The target was the YpoC-like domain-containing protein from Halalkalibacter.

Target sequence: MISSFPFYFDLTEYQTPWLDFESVENKLIRLSEIQLEEVKRLKKRNDQGHLYPKMTLLIALYIDLMFWANGQKVCQLGNGLFTDIEQLTYKPYNCGDRLTFVLENITHFQAIVQLEHLFSEQRKKNAKMKIVKRKK

Starting binder sequence: SEEEKEEELERLEEKFEEYSDRRQLKMAEIIYDIFLSHLRSGRGSSEDDEEEEKKLREKLKKAVEKLHDAELFYEEQKAKIEKQ

Here is the predicted structure of the unmutated complex.
Amino acid sequence: MISSFPFYFDLTEYQTPWLDFESVENKLIRLSEIQLEEVKRLKKRNDQGHLYPKMTLLIALYIDLMFWANGQKVCQLGNGLFTDIEQLTYKPYNCGDRLTFVLENITHFQAIVQLEHLFSEQRKKNAKMKIVKRKK
Amino acid sequence: SEEEKEEELERLEEKFEEYSDRRQLKMAEIIYDIFLSHLRSGRGSSEDDEEEEKKLREKLKKAVEKLHDAELFYEEQKAKIEKQ
């Protein structure tokens, strides 16, 4: 379904999942796990032609997950995106530079590992966010 | 007739999935080209870079809308076949 494609809602606003992140969070996490396994499989097979676009889409999925967890849509996609990332409250340490590393090394195994860490750390930040919200 | 219905549904699904997969690969290329503007410029302040980024974002939005419309058409055709 096209609605699972990264930035679909951010570009179209047919729905606004960033306003109700908890309702979509588990679907995003499950999708990220499936796509991480797929990129690992493609890397094992040395399928560079498919690995490149799949890594690109996985990076975009991570960006959607991070922004939506902060209650925001992705408004800018290029250089402005990285400026917007600096303003987010709930994000992994130094995630802008780490994403730049992933982009520069998009088919390297170390980029897959870094992206996996970014997803894991974002999940921890999201759990912390829920605890802070319960405190009032 | 039921067997013909199932075959027709399978052909429709296969055709849409092939089209969708091809379009999504092209859309991923657009996304990467947008991400490249960050890598090339660092803090890029060029008017040409901003214009190029806007063009790519509009291209991506149009591609997303086009695939959305194709998906709606697929669902309409599927529903018609199921009601036969």

All structures were computed rather than measured, and each effect came from comparing predicted interfaces.

## Variant 1

The model suggested that Q24D+L25Q+L39Y+E71A left affinity far below that of the starting design, which remained the template. Binder D24 gained a salt bridge to target K54 but gave up target F5. Y39 shifted from target L103 and E104 to F82 and T100, and A71 lost its hold on target M1 and I2. These losses apparently outweighed the new ion pair.

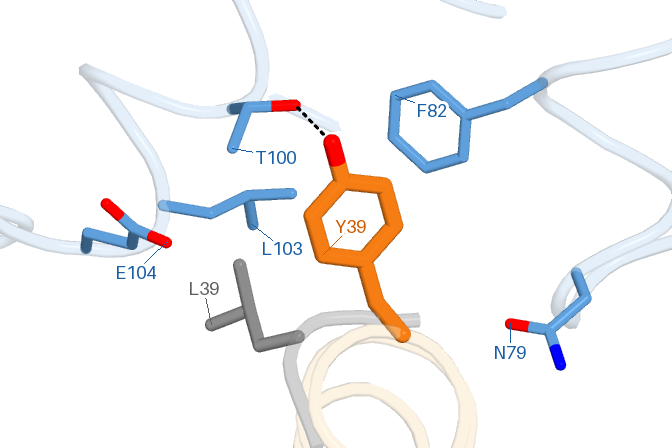
Binder L39Y near target F82, T100, L103 and E104, with the old side chain gray, the new one orange and target residues blue. Throughout, dashed lines are the polar contacts of just the one model drawn; the text counts only contacts that most of the models share.

## Variant 2

The predicted effect of I31L+F35R+L39I+K61T was much weaker binding, and the variant was discarded. It could not be placed reliably on the target. In the template, binder F35 lay against target F7, T56, I59, A60, I63 and L103. Burying a charged arginine in that largely nonpolar patch was a plausible cause, although untested alone.

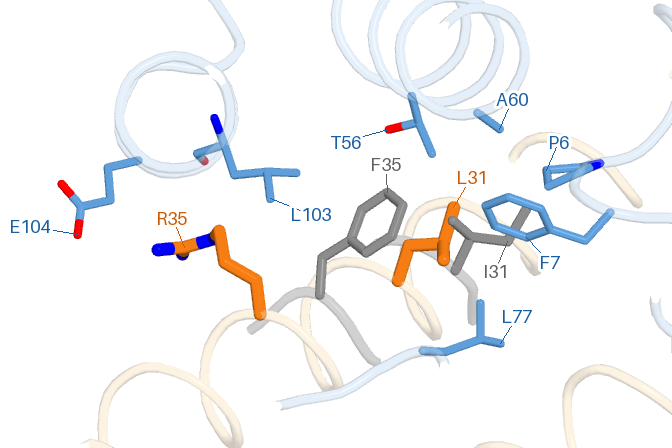
Binder F35R and I31L near target F7, T56, A60 and L103.

## Variant 3

With Q24N+E65L, the binder was predicted to hold the target more loosely, so the template stood. The shorter N24 touched target L57 instead of F5, while binder I31 also lost F5 and binder F35 lost target F7. New packing of L65 on target T12 and Y14 seemingly did not compensate for these aromatic contacts.

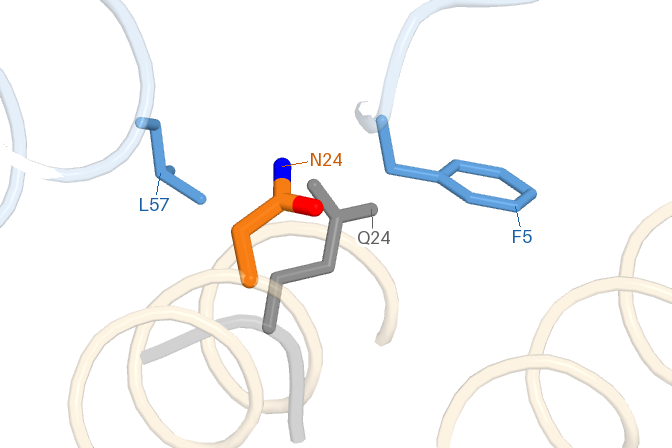
Binder Q24N near target F5 and L57.

## Variant 4

Under L25Y+G44R+V64I+E71S, the modelled interaction was essentially undisturbed, and the template was kept. Binder Y25 still rested on target P53, the similarly branched I64 still met target Y8, and position 44 stayed peripheral. S71 gave up the glutamate's packing and backbone hydrogen bond at the target's N-terminus, suggesting that these were dispensable.

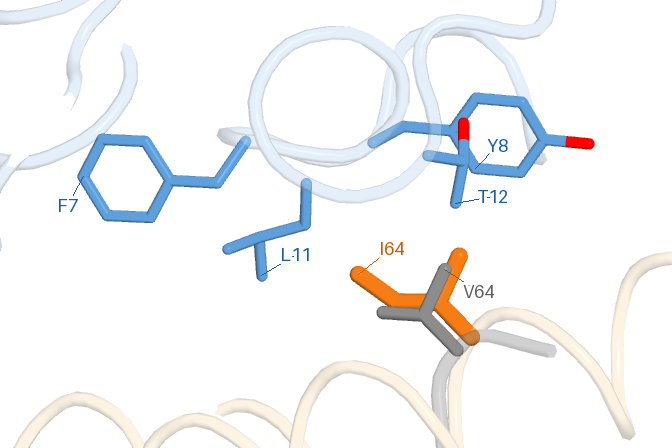
Binder V64I near target F7, Y8, L11 and T12.

## Variant 5

After Y32Q+I34L+H38N+R57I, predicted affinity was lower, and the set was not adopted. Binder Q32 hydrogen-bonded to target T56 but lost the tyrosine's nonpolar contacts with target L103 and I106. N38 traded hydrogen bonds to target N79 and T100 for one to the G78 backbone. L34 preserved packing on target L77, whereas I57 lost it and only grazed target L11. Reduced hydrophobic coverage may have been responsible.

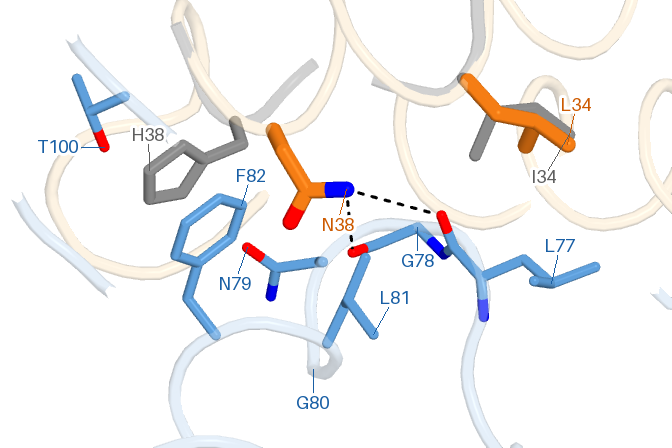
Binder H38N and I34L near target L77, G78, N79, F82 and T100.

## Variant 6

The main finding for I31F+V64F+L67V+E71D was a weaker computed interaction, leaving the template unchanged. Binder F64 extended beyond target Y8 to F5, F7, L11 and T12, while F31 exchanged target F5 and T56 for P6 and L57. V67 left target I2 for F5 and Y8, and D71 retained only packing on I2. The added contacts did not explain the decline, though the two rings may have fitted poorly.

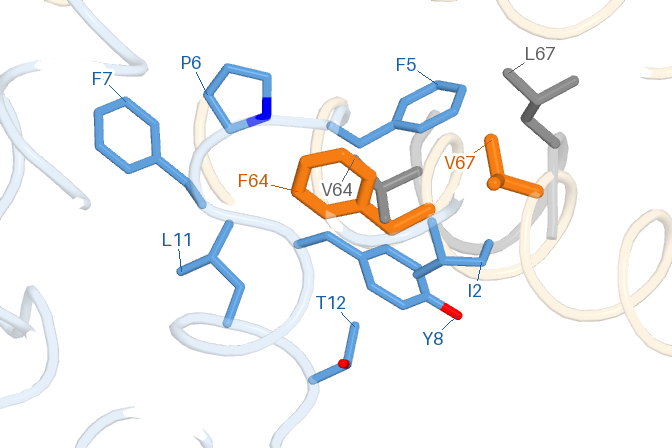
Binder V64F and L67V near target I2, F5, Y8 and L11.

## Variant 7

The model indicated that Q24L+H38M+R57E+H68K lowered affinity, and the template was retained. Binder M38 and K68 packed against the target but lacked the histidines' hydrogen bonds, to target N79 and T100 and to target Y8, respectively. E57 gained a bond to the target L77 backbone but lost target L11, while L24 stayed on target F5. Replacing directional polar contacts with flexible chains possibly contributed.

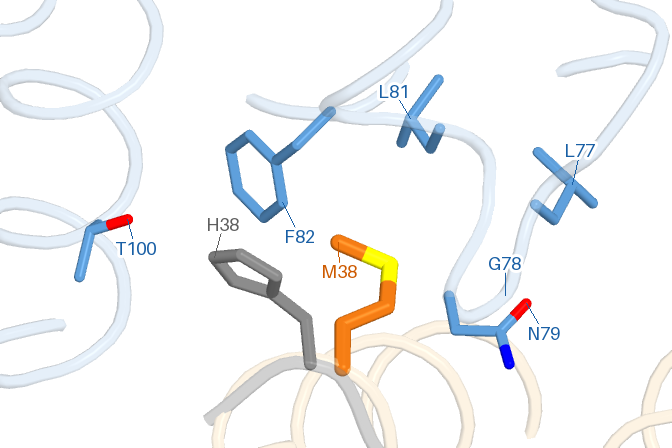
Binder H38M near target G78, N79, L81, F82 and T100.

## Variant 8

The expected result of I31F+H38F+H68F+E71W was far weaker binding, and the variant was dropped. No dependable binding geometry emerged. Four bulky aromatic side chains may have crowded the interface, and neither phenylalanine at binder positions 38 and 68 could reproduce the histidines' hydrogen bonds.

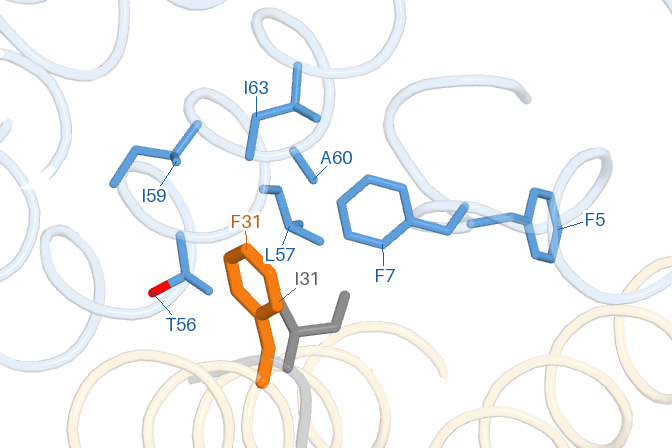
Binder I31F near target F5, F7, T56 and A60.

## Variant 9

Carrying E53M+E65I, the binder was predicted to bind about as tightly as the template, which stayed in place. Binder M53 replaced hydrogen bonding to the backbone of target G78 and N79 with packing on L77 and G78, and I65 reached target T12. Binder H38 lost its bond to target N79 while binder S37 gained one, so the exchanges appeared to balance.

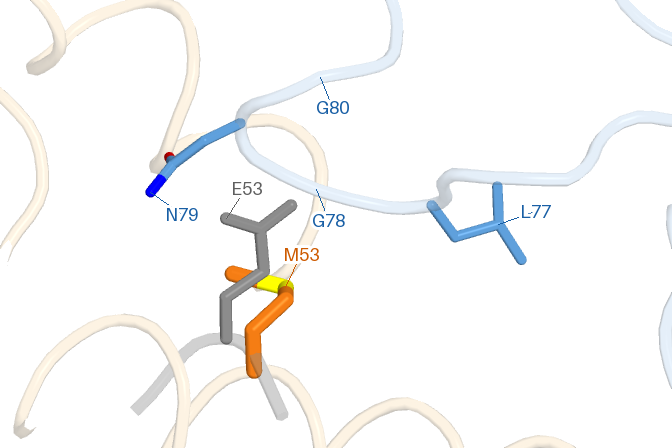
Binder E53M near target L77, G78 and N79.

## Variant 10

Owing to M27Y+S41I+R57I+E71V, the modelled interaction was reinforced, and this variant became the template. Binder Y27 kept the methionine's contact with target F5, added P6 and hydrogen-bonded to the P6 backbone. Tyrosine plausibly suited this loop by offering both a ring and a hydroxyl. I41 packed on target N79, where serine had made no stable contact, I57 kept target L77, and V71 moved to target Y14. No single mutation could be credited, and R57I had also appeared in the poorer variant 5.

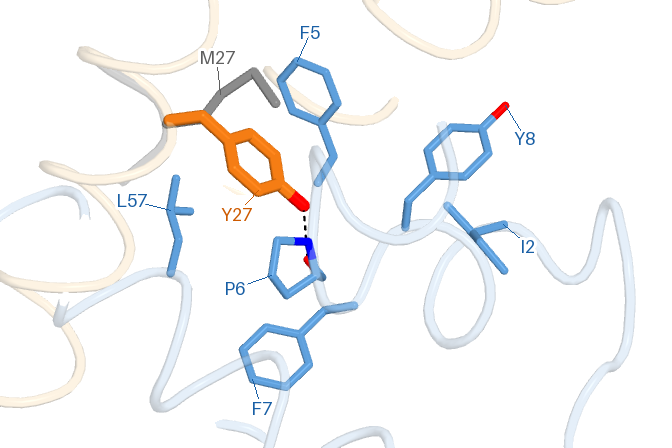
Binder M27Y near target F5, P6 and F7.

## Variant 11

Following Q24G+I31A+I34M+L39D, computed affinity was much lower, and the new template stood. Binder G24 lost a hydrogen bond to the target S4 backbone and most packing on target F5 and L57. A31 no longer reached target F7 and only brushed T56. D39 replaced nonpolar packing with a negative charge beside target E104. Lost packing and charge repulsion probably overwhelmed the contact M34 gained with target L77.

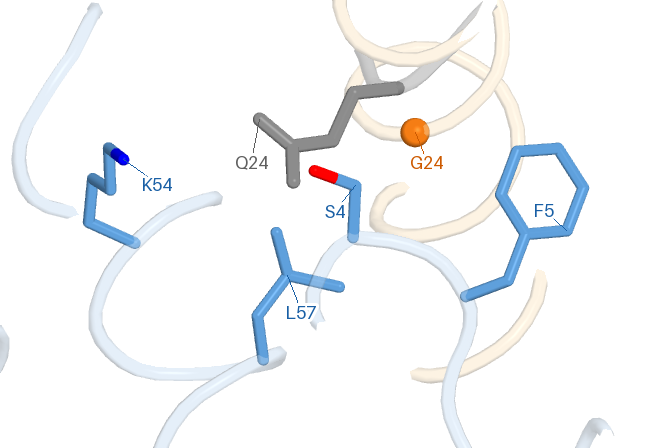
Binder Q24G near target S4, F5, K54 and L57.

## Variant 12

The model suggested that F16L+I31L+H38N+E53Q left affinity roughly where it was, and the set was not carried forward. Binder L16 kept target M1, L31 kept target F7 but not T56, and Q53 reproduced the glutamate's contacts. N38 lost target F82 but hydrogen-bonded to the backbone of target L77 and N79. I31L and H38N thus appeared tolerable here, despite their presence in earlier unfavorable sets.

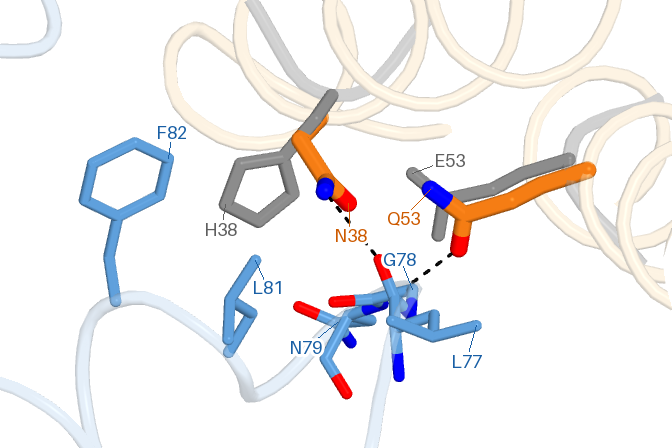
Binder H38N and E53Q near target L77, G78, N79 and F82.

## Variant 13

The computed consequence of Y27W+H38Q+I41S+V64F was much weaker binding, so the template was kept. Binder W27 reached target Y8 but lost both the packing and the hydrogen bond at target P6. S41 largely released target N79, although Q38 bonded to its backbone. F64 again added contacts, here target F7 and T12, within a poorer design. Undoing interactions gained in variant 10 may explain part of the drop.

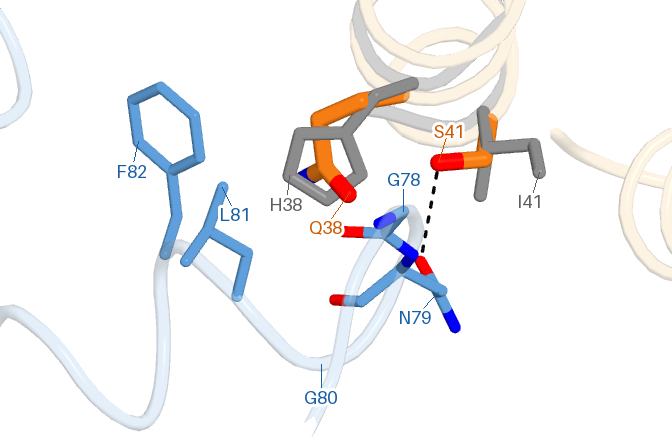
Binder H38Q and I41S near target G78, N79 and F82.

## Variant 14

With Q24L+Y27D, the binder was expected to grip the target less firmly, and both mutations were discarded. Binder L24 retained packing on target F5 and L57 but could not hydrogen-bond to the S4 backbone. The short, charged D27 scarcely reached target F5 and lost P6. Both changes removed bonds to the target's N-terminal backbone, a likely source of the decline.

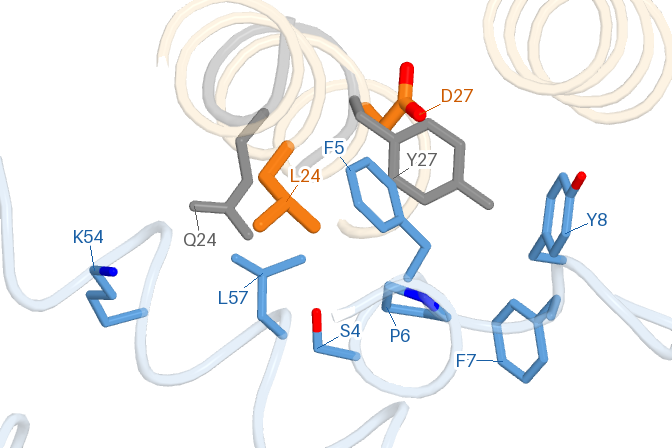
Binder Q24L and Y27D near target S4, F5, P6 and L57.

## Variant 15

As a result of S20L+E53Q, the predicted interaction was strengthened, and the variant became the template. Binder L20 covered target M1, I2 and F5, a hydrophobic cluster where serine had touched only F5. Q53 kept its bond to the target N79 backbone and added one to the side chain. Binder Q24 also gained a bond to target K54. E53Q had been part of the neutral variant 12, which hinted at a role for S20L, but neither was tested alone.

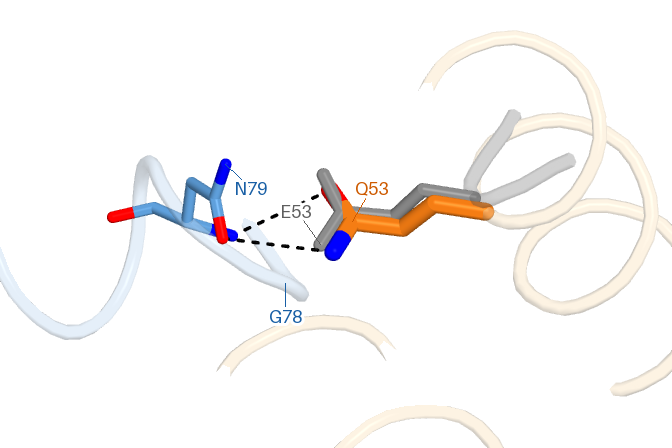
Binder E53Q near target G78 and N79.

## Variant 16

After Q53D+L67Q, modelled affinity was far lower, and the template was retained. Binder D53, presumably too short, lost its hydrogen bonds to target N79 and its packing on G78. The polar Q67 kept target F5 but lost Y8. Binder H38 also lost its bond to target N79, so both ends of the interface appeared to loosen.

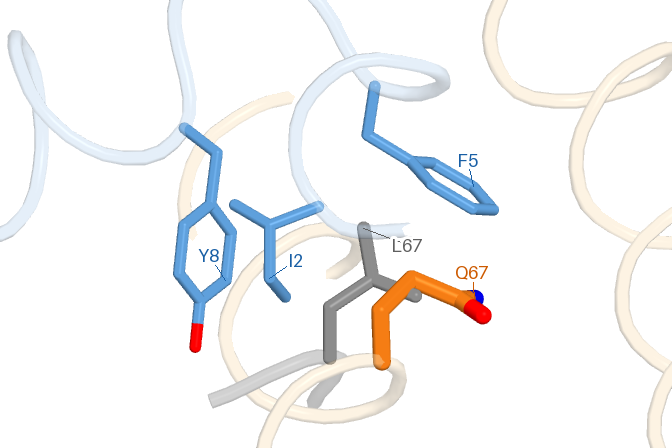
Binder L67Q near target I2, F5 and Y8.

## Final design

Variant 15 was the best overall and carried S20L+M27Y+S41I+E53Q+R57I+E71V. Its interface was confidently modelled, and it was predicted to bind far better than the starting design.

Final binder sequence: SEEEKEEELERLEEKFEEYLDRRQLKYAEIIYDIFLSHLRIGRGSSEDDEEEQKKLIEKLKKAVEKLHDAVLFYEEQKAKIEKQ

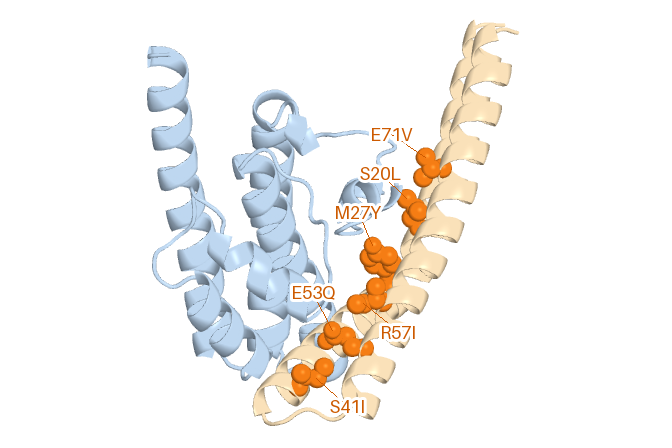
The final complex, with the target pale blue, the binder pale orange and side chains differing from the start as orange spheres.

The predictions favored a hydrophobic core on the binder's first helix, with I31, Y32, F35 and L39 covering the target surface around T56, I59, I63 and L103. At the target's N-terminus, they favored a nonpolar residue at binder position 20, and Q24 and Y27 for combined packing and hydrogen bonding. On the second helix, modest aliphatic side chains at 64, 67 and 71, together with H68, suited target Y8 and its neighbors. Around target N79, they favored a hydrogen-bonding residue at binder position 38, isoleucine at 41 and a side chain with the reach of glutamine at 53.

Because mutations always came in groups, the warnings were also inferences. The predictions disfavored charge at binder positions 35 and 39, shortened side chains at 24, 27 and 53, and phenylalanine at 31 or 64, where extra bulk never accompanied an improvement.